# Shaping an antibody against a glucose transporter's EIIB domain

The target is the EIIB type-1 domain of the glucose-specific EIIBCA component from Corynebacterium glutamicum, part of the phosphotransferase system for sugar uptake. The site spans a few strands, two loops and the neighbouring helices.

Target sequence: MASKLTTTSQHILENLGGPDNITSMTHCATRLRFQVKDQSIVDQQEIDSDPSVLGVVPQGSTGMQVVMGGSVANYYQEILKLDGMKHFA

Starting antibody Fv: VH: EVQLLESGGGLVQPGGSLRLSCAASGFTFSNYLMSWVRQAPGKGLEWVSSIYHRKGVTYYADSVKGRFTISRDNSKNTLYLQMNSLRAEDTAVYYCARGPDDDDDDAWNLAVWGQGTTVTVSS VL: QAVLTQPASLSASPGASASLTCTLRSGISVGDYHIYWYQQKPGSPPQYLLRYEDDSDKQQGSGVPSRFSGSKDASANAGILLISGLQSEDEADYYCMILHDDDYVFGGGTKLTVL

Numbering runs sequentially along each chain, without an antibody scheme. All structures and binding effects here come from computation rather than experiment.

Initially, heavy-chain Y52, V57 and W108 surround target L54, while heavy-chain R54 and K55 pair with target D48. Heavy-chain D102 and D105 meet target R31 and R33. The light chain reaches the target loops at A29 and G70.

## Around target A29 and R31

Trial 1 is light-chain H34Y, and there is reason to expect that it makes binding weaker. The histidine rests against target A29, whereas the tyrosine variant cannot be placed reliably, so contacts don't explain the loss. The starting design stays.

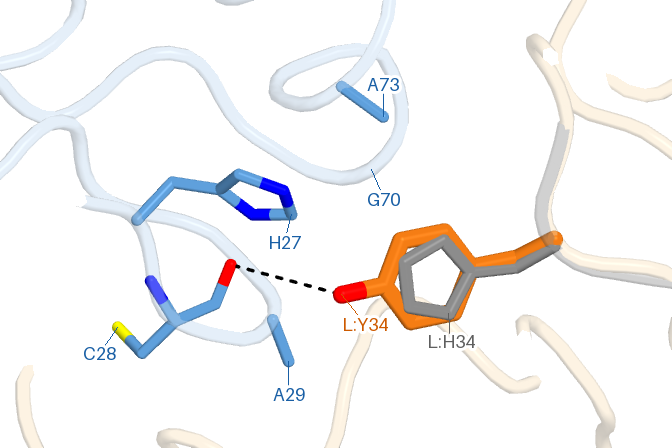
Light-chain H34Y near target H27, C28 and A29, with the old binder overlaid on the new pose, the old side chain gray, the new one orange and target residues blue. These views use one predicted model apiece and draw its polar contacts as dashes; the text goes by what most predictions agree on, which may be fewer bonds.

In trial 2, put simply, heavy-chain D106I is predicted to make the binder stick far less tightly, and it is dropped. The aspartate only grazes target C28 and A29, and the variant has no dependable pose. Perhaps the aspartate supports the shape of CDR-H3.

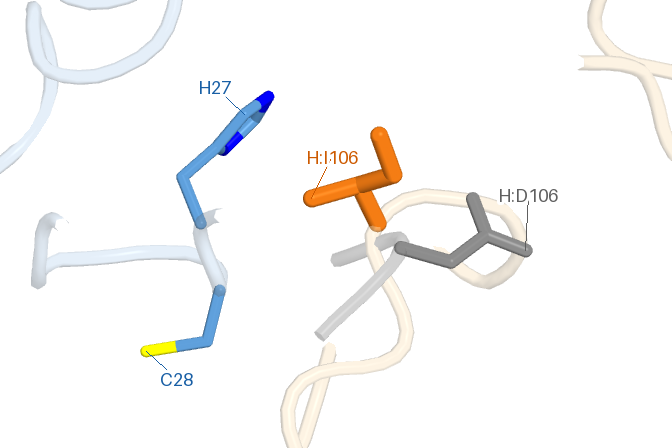
Heavy-chain D106I near target H27 and C28, with the old binder overlaid.

Trial 3 makes heavy-chain D102W + light-chain D101H, and the edited binder is expected to bind about as strongly. The tryptophan lies against target G55 and V57, while the backbone hydrogen bond to target R31 passes from heavy-chain position 102 to D103. The histidine, like the aspartate, only brushes the target. Heavy-chain V57 loses target L54, so gains and losses may cancel. Neither substitution is kept.

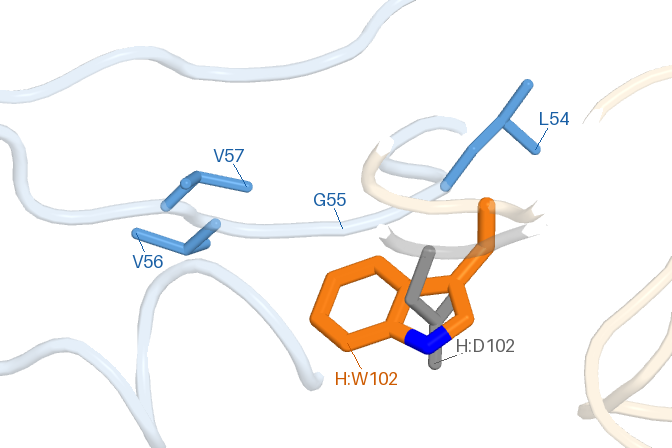
Heavy-chain D102W beside target L54 through V57, with the old binder overlaid.

## Target L54, D48 and the adjoining loop

Trial 4 is heavy-chain R54Y + W108F, and there is reason to expect much weaker binding. The arginine bonds to target D48 and the L54 backbone, and the tryptophan spans target T30, L54 and G69. No reliable pose emerges afterwards. Losing the charge, shrinking the ring, or both could be responsible, and the pair is discarded.

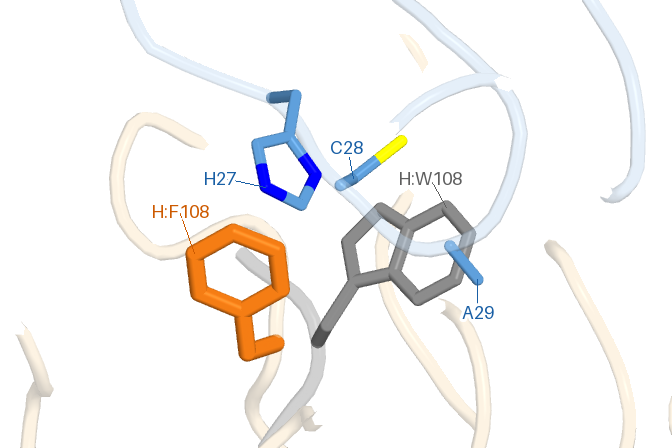
Heavy-chain W108F with target H27, C28 and A29, with the old binder overlaid.

Trial 5, light-chain H34I + D101Q, makes the modelled binder stick less tightly. Isoleucine keeps the histidine's contact with target A29, and position 101 stays peripheral. Heavy-chain A107 gains target A29, but heavy-chain W108 loses target L54, which may be the greater cost. The starting design remains the best design so far.

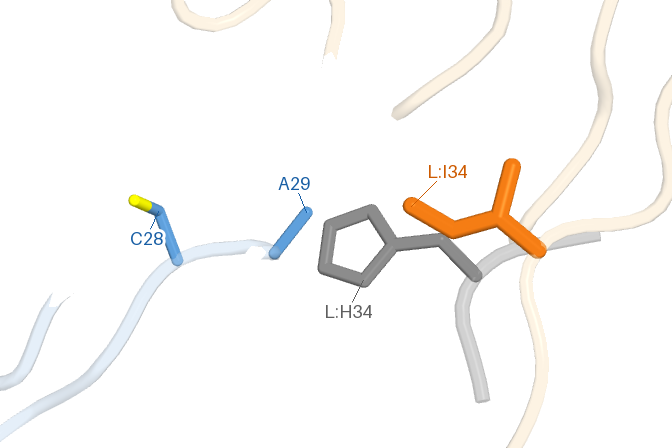
Light-chain H34I beside target C28 and A29.

With heavy-chain Y52M + K55L in trial 6, the binder is predicted to bind far less strongly. The tyrosine sits against target L54, and the lysine bonds to the charge of target D48 and the backbones of D48 and V53. Leucine's side chain can make none of those bonds, but without a trustworthy new pose the cause is uncertain. Both substitutions are dropped.

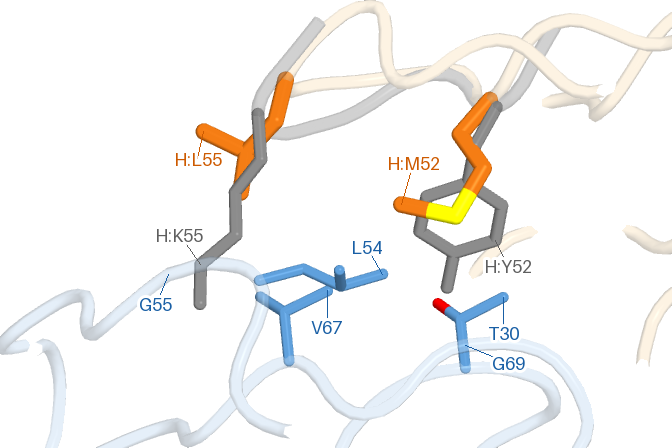
Heavy-chain Y52M + K55L near target T30, L54 and V67, with the old binder overlaid.

Trial 7 is heavy-chain D105F + light-chain H34Y, with reason to expect neither stronger nor weaker binding. Position 105 trades its salt bridge to target R33 for packing on V67 and a backbone hydrogen bond to T30. Position 34 still meets target A29. The pose shifts and loses several contacts, although a new salt bridge from heavy-chain D106 to target R31 may compensate. The pair is not carried forward.

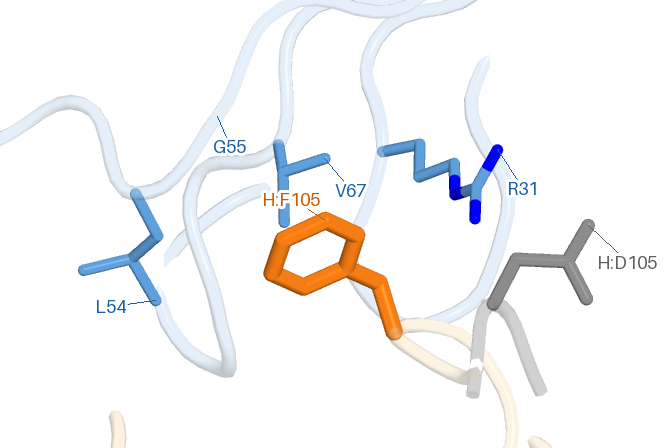
Heavy-chain D105F among target R31, L54, G55 and V67, with the old binder overlaid.

## Across the site: target G70, L54 and H27

Put simply, trial 8's light-chain E53Y + L99W is predicted to make the binder stick far more tightly. The glutamate has no stable partner, but tyrosine reaches target H27 and A73. Tryptophan extends the leucine's contact with target G70 to S71, and glycine leaves backbone exposed for a flat ring to cover.

The added packing apparently outweighs losing heavy-chain K55's salt bridge to target D48 and light-chain D102's hydrogen bond to target G70. Credit belongs to the pair, and both enter the best design so far.

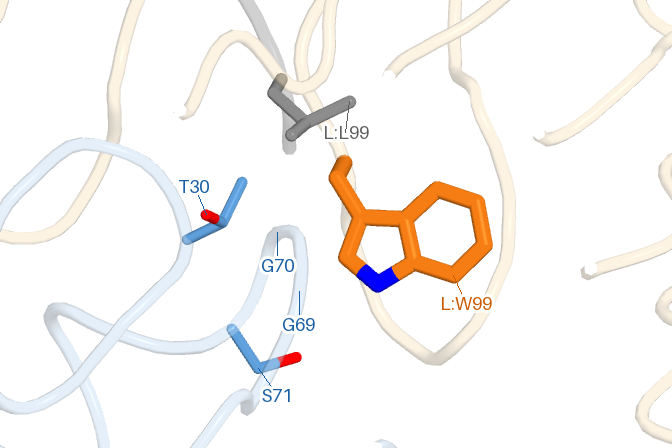
Light-chain L99W beside target T30, G69, G70 and S71.

If the binder takes heavy-chain Y52K + W108T, as in trial 9, it is expected to bind far less strongly. Both original rings touch target L54, and the tryptophan also covers target T30, G69 and G70. The variant cannot be positioned with confidence, plausibly because polar side chains dismantle this hydrophobic cluster. Both rings stay.

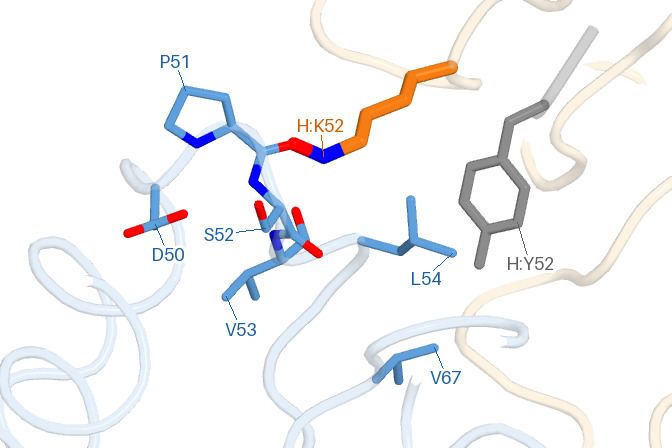
Heavy-chain Y52K near target D50 through L54 and V67.

Trial 10 is heavy-chain G56D + light-chain H34Y, and there is reason to expect stronger binding. Position 56 makes no lasting contact before or after. Where histidine meets only target A29, tyrosine lies along target H27, C28 and A29, hydrogen bonding to H27 and the other two backbones.

Those contacts suggest a role for the tyrosine, yet it fares worse alone in trial 1. It may depend on trial 8's substitutions or on heavy-chain G56D. Both new substitutions are kept.

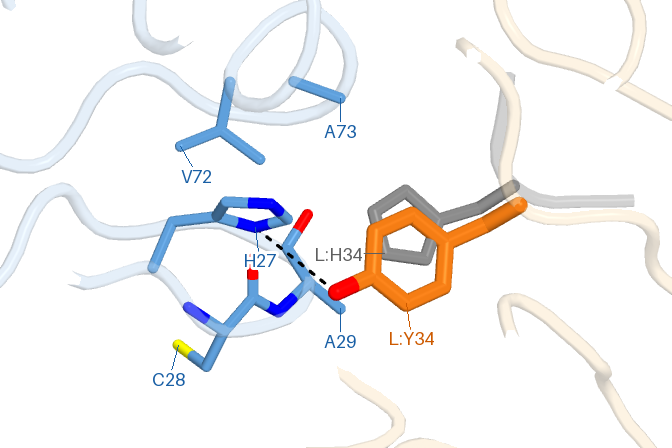
Light-chain H34Y with target H27, C28, A29 and A73.

## CDR-H2 against target L54

Trial 11, heavy-chain V57T, leaves the modelled binder sticking much as before. The similarly sized but more polar threonine loosens the valine's contact with target L54, while heavy-chain D106 settles against target C28 and A29, possibly compensating. Valine stays.

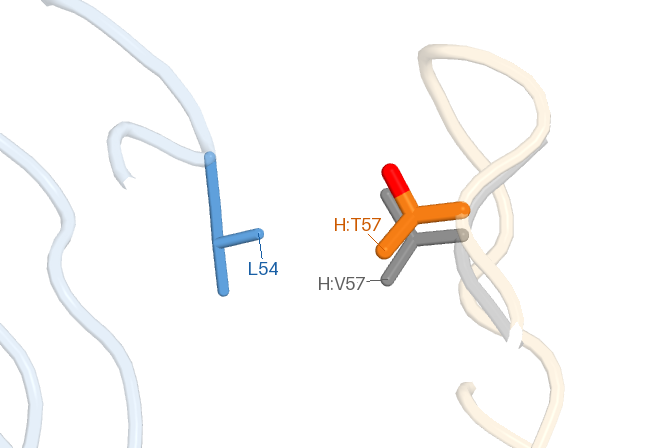
Heavy-chain V57T beside target L54.

Given heavy-chain V57F + light-chain R51V in trial 12, the binder is predicted to bind about as strongly. Phenylalanine keeps target L54 and adds P51, while the light-chain framework position loses its faint contact with target A29. Elsewhere, heavy-chain K55 regains its salt bridge but leaves target L54, and light-chain W99 loses packing on target S71. This looks like an even trade, and neither substitution is kept.

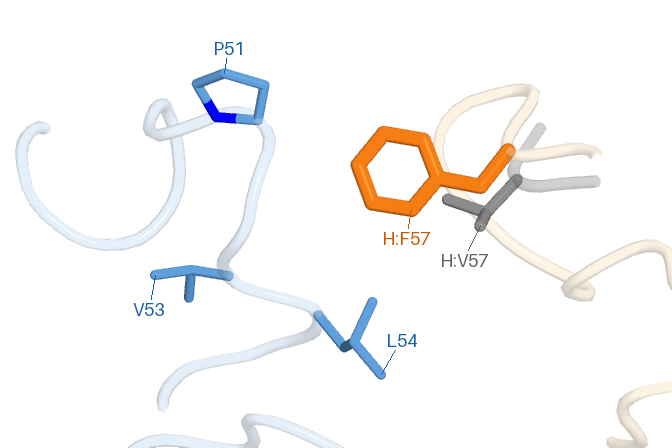
Heavy-chain V57F near target P51, V53 and L54.

Trial 13 is heavy-chain Y52V, and there is reason to expect weaker binding. Valine scarcely reaches target L54, where the tyrosine packs, and heavy-chain K55 and V57 also lose that leucine. This single substitution suggests that the ring helps seat its neighbours too, and tyrosine is retained.

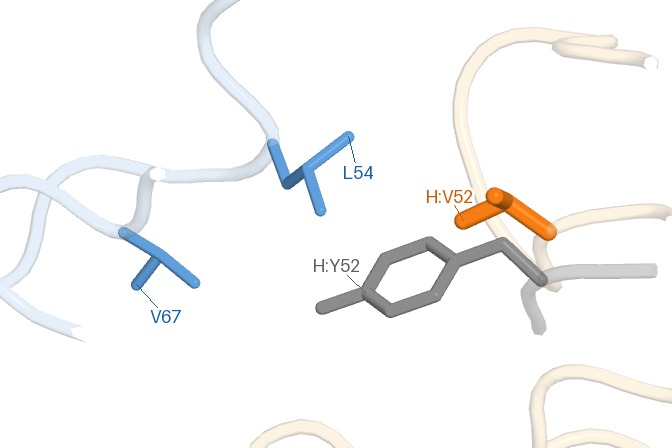
Heavy-chain Y52V with target L54 and V67.

In trial 14, put simply, heavy-chain Y52W + R54L is predicted to loosen the binder's grip. Tryptophan preserves the packing on target L54, but the new leucine gives up the arginine's salt bridge to target D48 and hydrogen bond to the target L54 backbone. That loss is a plausible cause even though heavy-chain K55 picks up target D48, but the larger ring may contribute. Both are dropped.

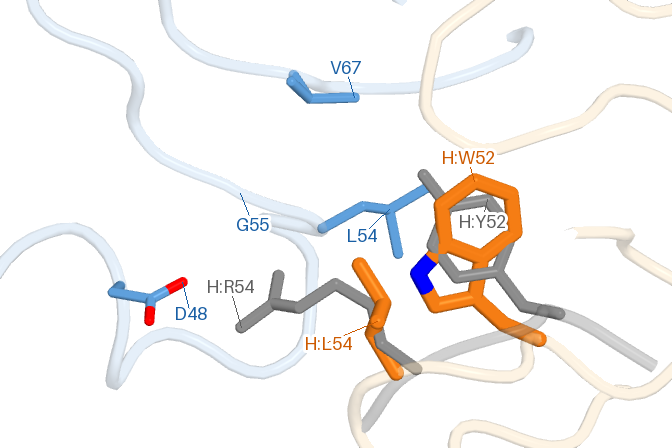
Heavy-chain Y52W + R54L among target D48, L54, G55 and V67.

## The light chain along target G70 to Q77

With trial 15's light-chain R51W + W99N, the binder is expected to bind far less strongly. Position 51 goes from skimming target A29 to having no stable contact. Asparagine still meets target G70 but loses the tryptophan's packing and hydrogen bond at target S71. That loss may matter, as may the added framework bulk. The best design so far is unchanged.

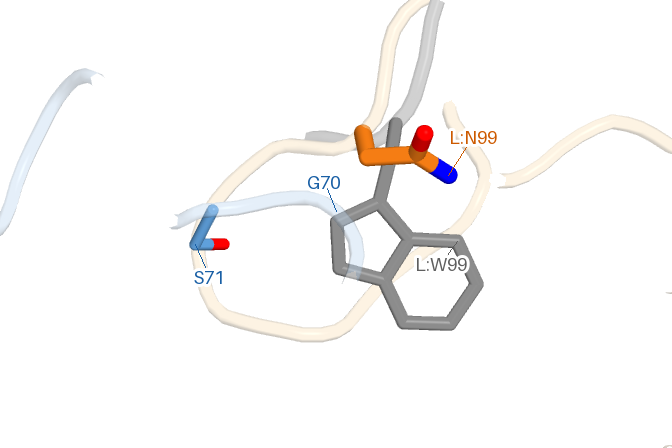
Light-chain W99N beside target G70 and S71.

Trial 16 is light-chain Y33N, with reason to expect binding neither stronger nor weaker. The tyrosine only brushes target N74 and the asparagine finds no steady partner, so there seems little to lose here. The substitution is not kept.

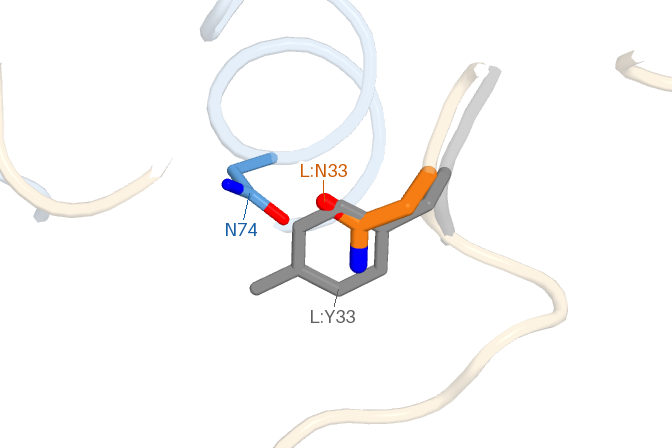
Light-chain Y33N near target N74.

Trial 17, light-chain D32I, is predicted to make the binder stick more tightly. Aspartate hardly touches target A73, N74 and Q77, whereas isoleucine packs against N74 and Q77. Even polar helix residues offer carbon surface, and isoleucine can probably cover it without the cost of stripping water from a charge. It is kept.

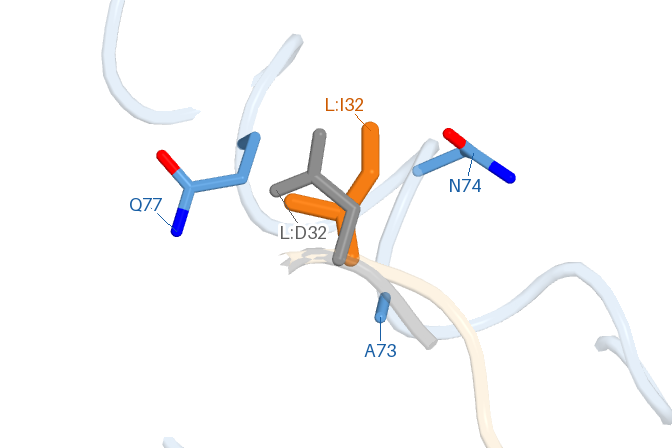
Light-chain D32I beside target A73, N74 and Q77.

## The whole interface

The best design overall carries heavy-chain G56D and light-chain D32I + H34Y + E53Y + L99W. It is predicted to bind far more strongly than the start, with a confidently modelled interface.

Final sequence: VH: EVQLLESGGGLVQPGGSLRLSCAASGFTFSNYLMSWVRQAPGKGLEWVSSIYHRKDVTYYADSVKGRFTISRDNSKNTLYLQMNSLRAEDTAVYYCARGPDDDDDDAWNLAVWGQGTTVTVSS VL: QAVLTQPASLSASPGASASLTCTLRSGISVGIYYIYWYQQKPGSPPQYLLRYYDDSDKQQGSGVPSRFSGSKDASANAGILLISGLQSEDEADYYCMIWHDDDYVFGGGTKLTVL

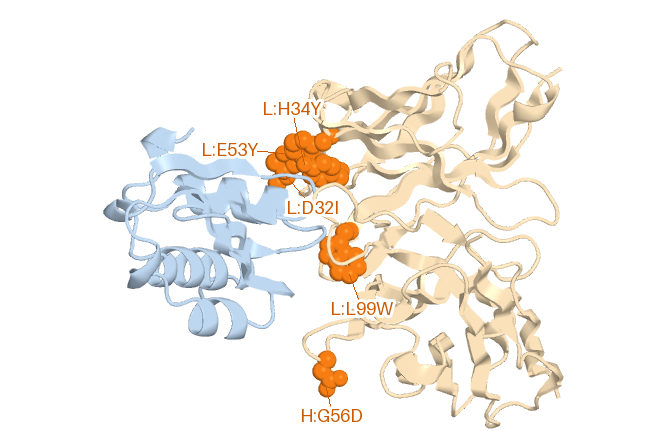
The final complex, with the target pale blue, the binder pale orange and side chains that differ from the start as orange spheres.

On the heavy chain, the predictions favor aromatic Y52 and W108 around target L54, flanked by R54 and K55 for bonding to target D48 and nearby backbone. Heavy-chain D102 and D105 engage target R31 and R33, but these positions and heavy-chain 57 tolerate the replacements tried.

On the light chain, they favor broad packing: tryptophan 99 over target G70 and S71, tyrosine 53 against target H27 and A73, and isoleucine 32 on target N74 and Q77. Light-chain tyrosine 34 suits the target's H27 to A29 stretch, though only alongside other substitutions.

The predictions argue against shrinking heavy-chain Y52 to valine or replacing heavy-chain D106 with isoleucine, however peripheral it looks. They also disfavor combinations that remove the positive charges facing target D48 or the tryptophans at heavy-chain 108 and light-chain 99.